An arginine, with a long stem for packing and a positive tip for polar bonds, stands on a strand of the target, bacterial ferrous iron transport protein A. Hydrophobic side chains and glutamates lie nearby. The binder is a nanobody, numbered sequentially along its chain rather than by an antibody scheme. Every structure and binding outcome here is computed, and nothing is measured.

Target: MLKTLSEAEIGKEYRVIELRGGLNFQRRITAMGLYMGAIVKIVRKAPFRGPLLVDINSSVVAVGRNIALKIFVEEV

Starting design: QVQLQESGGGLVQAGGSLRLSCAVSGITFSNYKFYWYRQAPGKQRELVAIIYSNGNTHYADSAKGRFTISRDNTKNTVYLQMDNLKPEDTAVYYCNAGGKRDWYWGQGTQVTVSS

Co-folded model of the target and the binder:
């Protein structure tokens, strides 16, 4: 089932299948490793409105909730 | 080796229809889910439709009600029926195969919709 990265469950692996945003957004997100086809896993969701900590290729990156709403994923 | 070969693109007037095909070889077709993406000039590649191995489907908002994704497991082929085409549907359309750890792209087929 397709969901946003913000809705992804901690500890499960997902594949990025769509990035919805302007060219600047997509360039920045791709530079973080969140390109189409990338495999990601949520390590932690900071409390309240805090960022998601996302494991991408053995690196952990902080992704804000507003950004995560524009990244669409499927469980692998 | 895995191959995804799209065909069926072309020039069509607004309101018209096209059927895209994606012939697949080199994988166990029935185990894969398939995607159609498209990329218009100056824009990022965007999802159009998904068909899962069990036959369930998902459509982007821009495709709902106008496009139909389907699969034929006996011919190892994925289809995209596109109806009521609009100039904004002009793009290169790409087939993609997604397995557990696999992510394969086709070469793309051009669809051009004139007003």
């Amino acid at each position: 089932m397709l969901k946003t990265l913000s809705e992804a469950e901690i500890g499960k692996e997902y594949r990025v299948i769509e990035l919805r945003g302007g060219l600047n957004f997509q360039r920045r997100i791709t530079a973080m490793g969140l390109y189409m086809g990338a495999i990601v896993k949520i390590v932690r969701k900071a409390p309240f409105r805090g960022p998601l900590l996302v494991d991408i290729n053995s690196s952990v990156v902080a992704v804000g909730r507003n950004i995560a709403l524009k990244i669409f994923v499927e469980e692998v | 080796q895995v191959q995804l070969q799209e065909s069926g693109g072309g020039l069509v007037q607004a309101g018209g229809s096209l059927r895209l095909s994606c012939a697949v070889s080199g994988i166990t077709f029935s185990n894969y889910k398939f995607y159609w993406y498209r990329q218009a000039p100056g824009k990022q590649r965007e999802l159009v439709a998904i068909i899962y191995s069990n036959g369930n489907t998902h459509y982007a908002d821009s495709a709902k009600g106008r496009f139909t994704i389907s699969r034929d497991n006996t011919k190892n082929t994925v289809y995209l029926q596109m109806d009521n085409l609009k100039p904004e549907d002009t793009a290169v359309y790409y087939c993609n195969a997604g397995g557990k750890r696999d992510w394969y792209w086709g070469q793309g087929t051009q669809v051009t919709v004139s007003s």

The nanobody's CDR3 meets that arginine, target Arg15, while CDR1 and CDR2 reach target Glu74. Every mutation is in the binder, and each variant is built on and compared with the working design, the best so far.

## Variant 1

Ile50Ser + Gly99Asp + Trp103Asp changes CDR2 and CDR3. Ile50 grazes target Ile17 and Glu74, the Gly99 backbone hydrogen-bonds to target Arg15, and Trp103 rests against target Arg15, Ile17 and Gly37. The variant ranks far worse, with no reliable placement on the target. Losing the broad aromatic ring is a plausible cause, though the three changes cannot be separated.

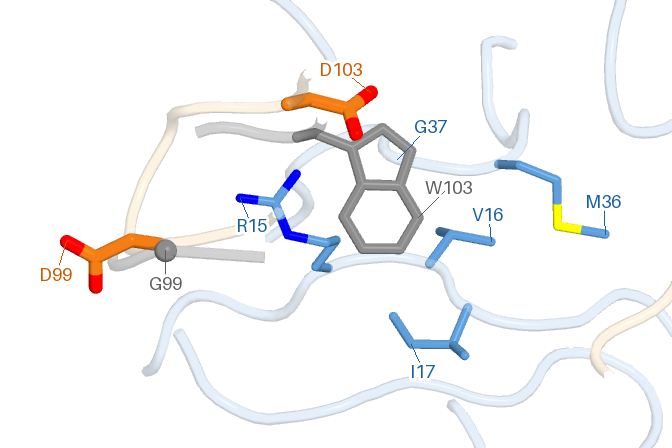
Trp103Asp and Gly99Asp near target Arg15, Ile17 and Met36, with old side chains gray, new ones orange and target residues blue. The close-ups each come from a single predicted structure, whose polar contacts are dashed; only those that persist from model to model count as bonds in the text.

## Variant 2

Lys33Asn + Tyr35Ile + Tyr52Met alters the group around target Glu74. CDR1's Lys33 forms a salt bridge with it, both tyrosines hydrogen-bond to it, and Tyr35 also leans on target Ile17. The set is predicted to be strongly deleterious. No dependable pose emerges, perhaps because the glutamate loses these polar partners all at once.

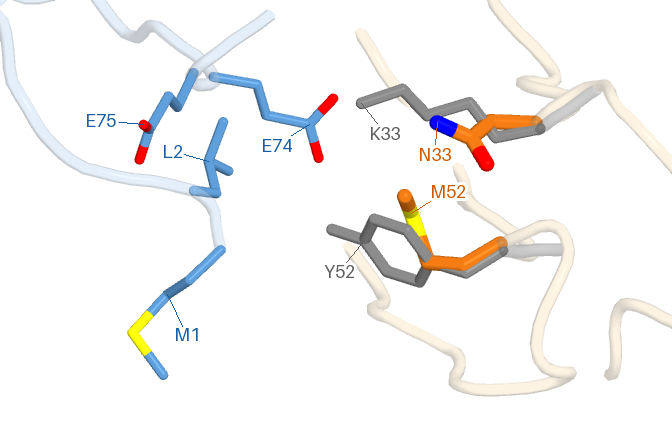
Tyr52Met and Lys33Asn, laid onto the earlier pose, near target Leu2, Glu74 and Glu75.

## Variant 3

Arg101His replaces a CDR3 residue that only brushes target Arg15. The mutation is predicted to be neutral and is not kept. Histidine lightly touches target Glu13 and Arg15, and binder Gln44 gains a hydrogen bond to the target Gly21 backbone. Position 101 seems to contribute little at this stage.

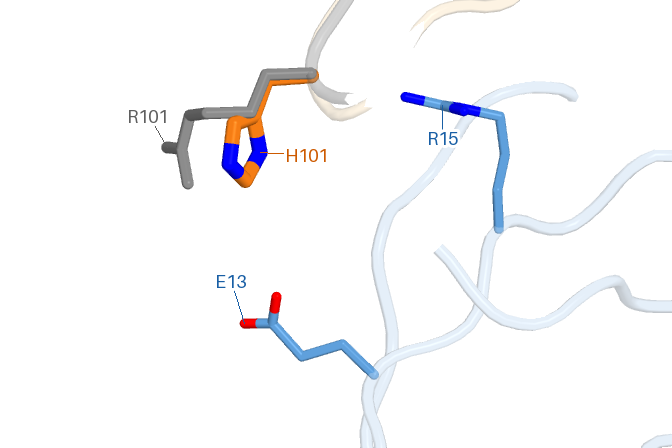
Arg101His beside target Glu13 and Arg15.

## Variant 4

Trp103Glu exchanges the ring lying on target Arg15, Ile17 and Gly37 for an acid. This ranks far worse, and the binding mode becomes uncertain. An acid might seem a natural partner for Arg15, but the patch apparently needs a broad nonpolar surface. That loss could also account for variant 1.

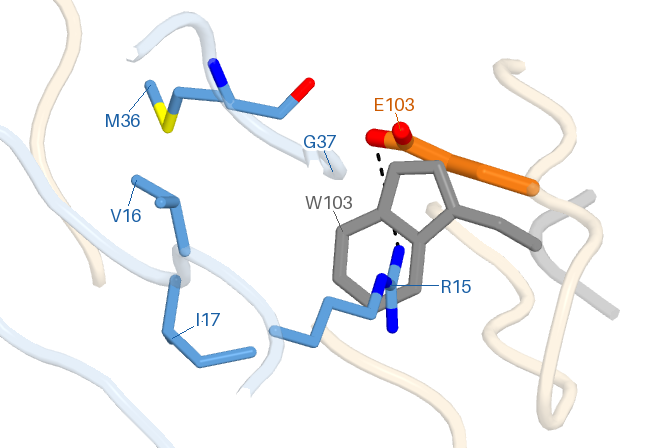
Trp103Glu with target Arg15, Ile17, Met36 and Gly37.

## Variant 5

Ile50Glu + Tyr52Phe changes a residue at the fringe of target Ile17 and Glu74 and removes a hydroxyl bonded to Glu74. The predicted effect is severely deleterious, leaving no trustworthy pose. Placing an acid near Glu74 while withdrawing a hydrogen-bond donor probably suits it poorly, but neither mutation is tested alone.

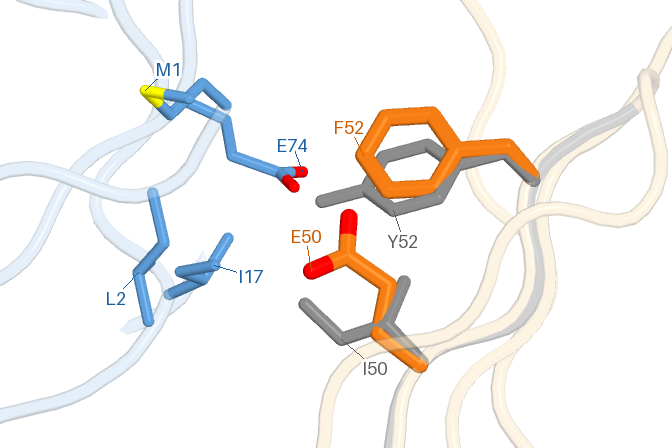
Tyr52Phe and Ile50Glu, superimposed on the earlier pose, near target Ile17 and Glu74.

## Variant 6

Lys33Arg keeps the positive charge that pairs with target Glu74. It is predicted to be beneficial and enters the working design. Arginine retains the salt bridge, lies against Glu74 and hydrogen-bonds to the target Glu75 backbone, while binder Trp103 picks up target Met36. The longer reach and extra donors of arginine likely explain the gain.

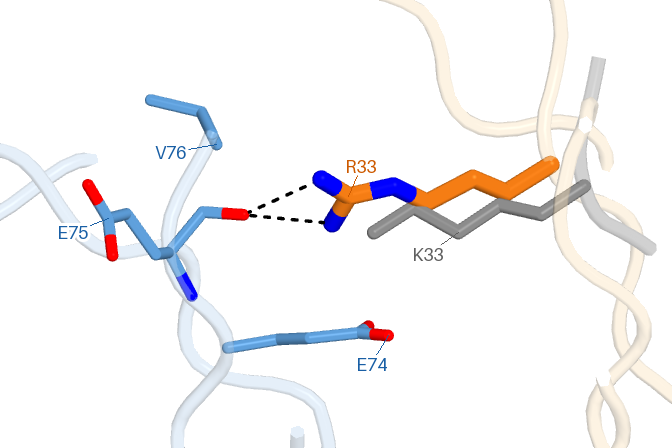
Lys33Arg beside target Glu74, Glu75 and Val76.

## Variant 7

In Tyr52Arg + His58Tyr + Trp103Phe, the outgoing Tyr52 rests on target Glu74, CDR2's His58 on target Leu2, and Trp103 on target Arg15, Ile17, Met36 and Gly37. The variant ranks better, and all three mutations carry forward. Arg52 makes a salt bridge with Glu74, Tyr58 stays on Leu2, and Phe103 covers the old patch except Ile17. Binder Arg33 now sits near the like-charged Arg15. Adding a charge pair while preserving aromatic packing may be what helps, though the credit is shared.

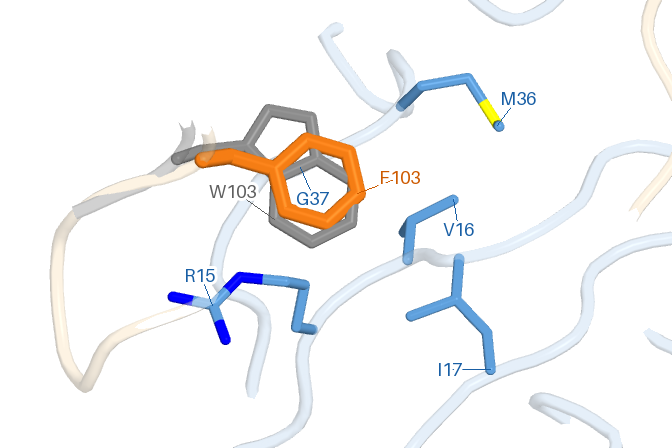
Trp103Phe against target Arg15, Ile17, Met36 and Gly37.

## Variant 8

Tyr35His + Arg52Leu + Gly99Tyr acts on Tyr35's contacts with target Ile17 and Glu74, Arg52's salt bridge to Glu74, and Gly99's backbone bond to target Arg15. The combination ranks worse. His35 still bonds to Glu74 but leaves Ile17, Leu52 finds no lasting partner, and Tyr99 merely skims Arg15. These losses seem to outweigh the separation of binder Arg33 from Arg15.

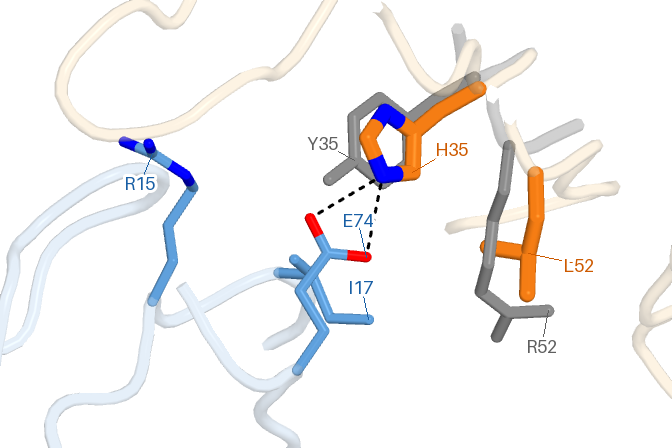
Tyr35His and Arg52Leu with target Arg15, Ile17 and Glu74.

## Variant 9

Tyr35Asn + Gly99Ala shortens the side chain spanning target Ile17 and Glu74 and adds a methyl where the backbone bonds to target Arg15. The pair is predicted to be highly deleterious. Neither new residue holds a contact, and binder Arg33 loses target Glu75. Asparagine may be too short and polar for Ile17, and the loop may need glycine's flexibility.

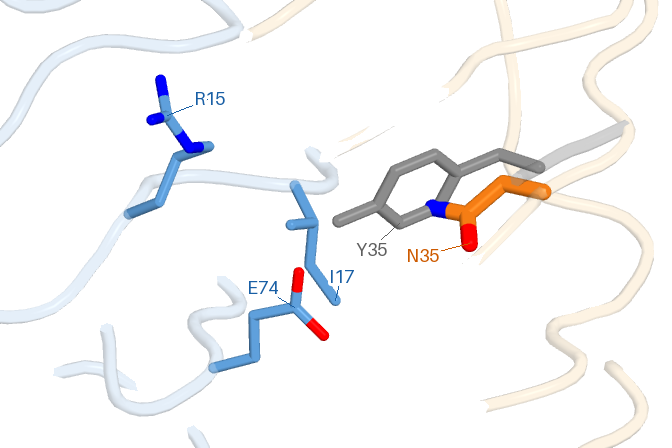
Tyr35Asn near target Arg15, Ile17 and Glu74.

## Variant 10

Gly98Val + Gly99Ile + Asp102Glu enlarges three CDR3 residues at target Arg15, which Gly98 grazes and the other two hold through their backbones. The variant ranks much worse. Val98 packs against Arg15, but Ile99 and Glu102 disengage. Binder Lys100 also loses its backbone bond to Arg15, and Gln44 its bond to target Gly21. Branched side chains plausibly distort the loop.

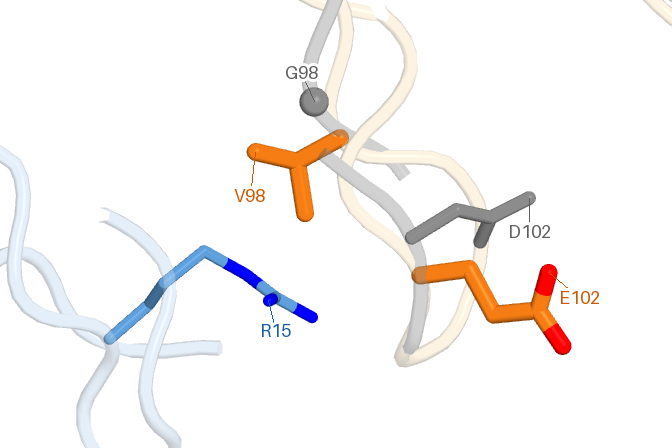
Gly98Val and Asp102Glu around target Arg15.

## Variant 11

Tyr35Arg + Gly99Pro again replaces the tyrosine touching target Ile17 and Glu74 and the glycine bonded to target Arg15. The result ranks worse. Arg35 pairs with Glu74 but abandons Ile17 and approaches the positive Arg15. Pro99 barely reaches Arg15, although the binder's Arg101 backbone now bonds to it. The new salt bridge apparently cannot repay the lost packing and possible loop strain.

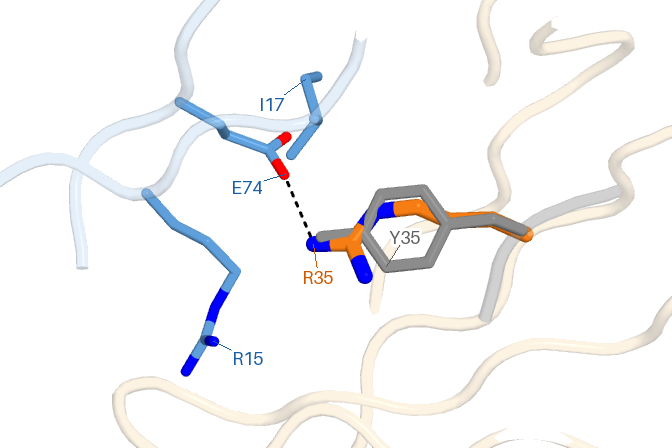
Tyr35Arg among target Arg15, Ile17 and Glu74.

## Variant 12

Tyr35Ile + Lys100Gly swaps out that same tyrosine on target Ile17 and Glu74, along with a lysine whose backbone bonds to target Arg15. The pair is predicted to be beneficial and joins the working design. Ile35 keeps only the Ile17 packing, while Gly100 retains the backbone bond and binder Arg101 adds its own. Binder Arg33 releases target Glu75, Arg52 releases Glu74, and Gly99 releases Arg15.

A snug hydrophobic fit and a more pliable, less positive loop may outweigh those losses, but neither mutation is isolated. Ile35 also appears in variant 2, so its setting evidently matters.

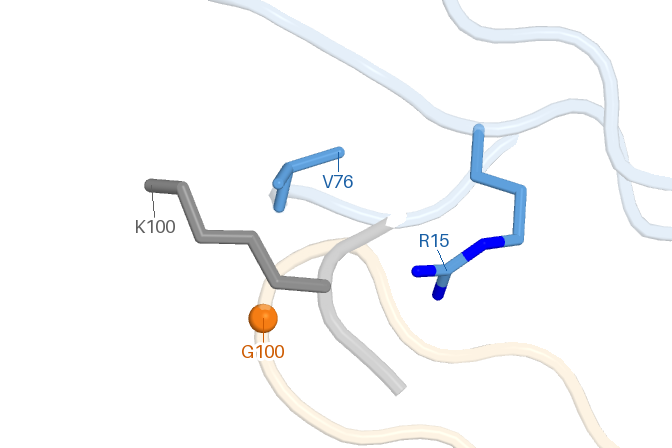
Lys100Gly near target Arg15 and Val76.

## Variant 13

Arg33Lys + Arg101Gln + Asp102Glu changes three charged residues. Arg33 pairs with target Glu74. Arg101 now forms a salt bridge with target Glu13, lies on target Ile39 and, like Asp102, bonds to target Arg15 through its backbone. Conservative as the swaps look, the variant ranks far worse and has no well-defined pose. Undoing variant 6 and removing the charge facing Glu13 may both contribute.

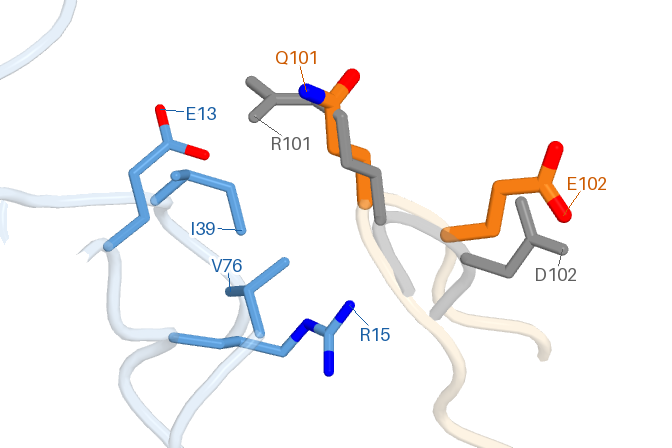
Arg101Gln and Asp102Glu, overlaid on the earlier pose, with target Glu13, Arg15 and Ile39.

## Variant 14

Gly98Asp puts an acid where glycine just touches target Arg15. The mutation is predicted to be deleterious. Yet Asp98 packs against Arg15 and forms a salt bridge with it, binder Arg33 and Arg52 recover their bonds to target Glu75 and Glu74, and binder Ile50 meets Glu74. Only Arg101's backbone bond to Arg15 disappears. The contacts do not explain the result, though a cost in loop shape is possible.

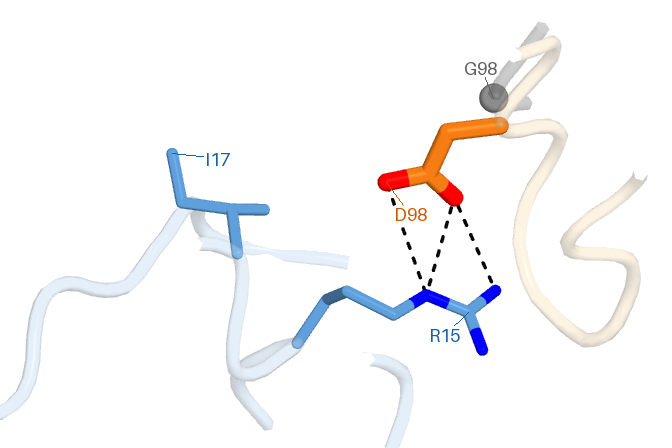
Gly98Asp beside target Arg15 and Ile17.

## Variant 15

Tyr58Ser removes a ring that rests on target Leu2 and by now hydrogen-bonds to target Arg20. It ranks worse. Serine only brushes target Met1, and is presumably too short either to cover the leucine or to bring its hydroxyl to the arginine.

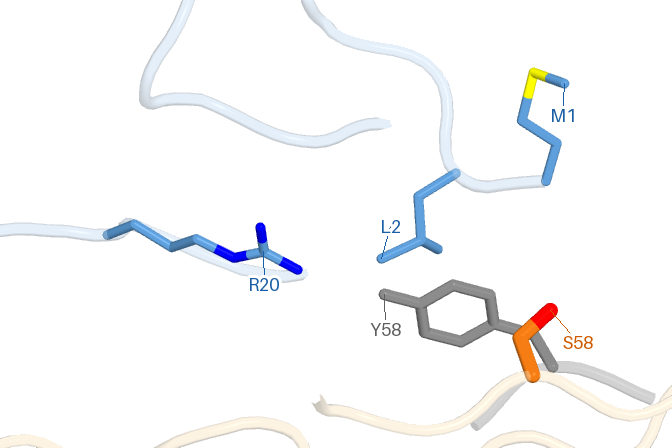
Tyr58Ser with target Met1, Leu2 and Arg20.

## Variant 16

Arg33Gln + Ile50Val + Arg52Asn replaces the salt-bridge partner of target Glu74 and two residues that skim target Leu2, with Ile50 also near target Ile17. Together they are predicted to be strongly deleterious, and no convincing complex forms. Losing positive charge near Glu74 is the likeliest reason, echoing variant 2, although the changes are not separated.

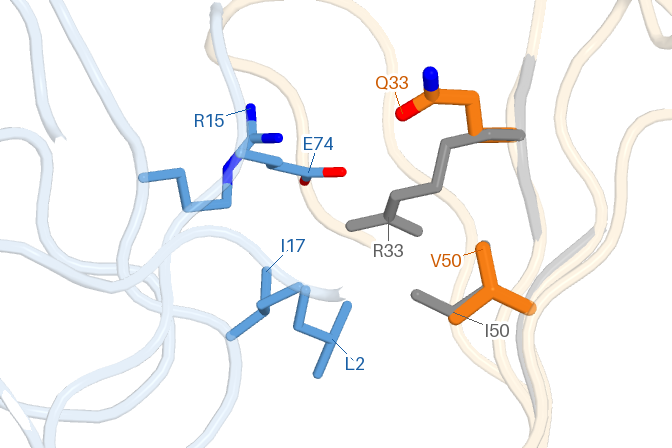
Arg33Gln and Ile50Val, placed on the earlier pose, near target Leu2, Ile17 and Glu74.

## What the target favors

The best design is variant 12, carrying Lys33Arg + Tyr35Ile + Tyr52Arg + His58Tyr + Lys100Gly + Trp103Phe. It ranks far better than the start, with a confidently predicted interface.

Final design: QVQLQESGGGLVQAGGSLRLSCAVSGITFSNYRFIWYRQAPGKQRELVAIIRSNGNTYYADSAKGRFTISRDNTKNTVYLQMDNLKPEDTAVYYCNAGGGRDFYWGQGTQVTVSS

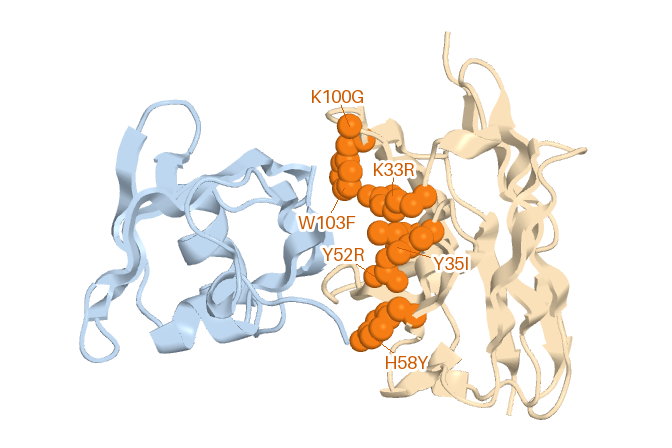
The final complex, with the target pale blue, the binder pale orange and side chains that differ from the start as orange spheres.

The predictions favor arginine at binder position 33 for target Glu74, a hydrophobic side chain at 35 for target Ile17, tyrosine at 58 for target Leu2 and Arg20, and an aromatic ring at 103 over target Arg15, Met36 and Gly37. Arg52 is retained but has little final contact.

Target Arg15 appears best held by the backbone of binder residues 100 to 102, in a loop with glycines at 98 to 100, while Arg101's side chain reaches target Glu13 and Ile39. The framework contributes too, though it is never varied: binder Tyr37 meets target Ile17 and Met36, Gln44 bonds to target Gln26, and Leu47 engages target Glu18.

The predictions disfavor acids at 98 or 103 and a small residue at 58. Less certainly, because these come only in combinations, they also disfavor an uncharged residue at 33, replacing Gly99, and glutamate at 50 or 102. On this surface, an added salt bridge does not by itself mean better predicted binding.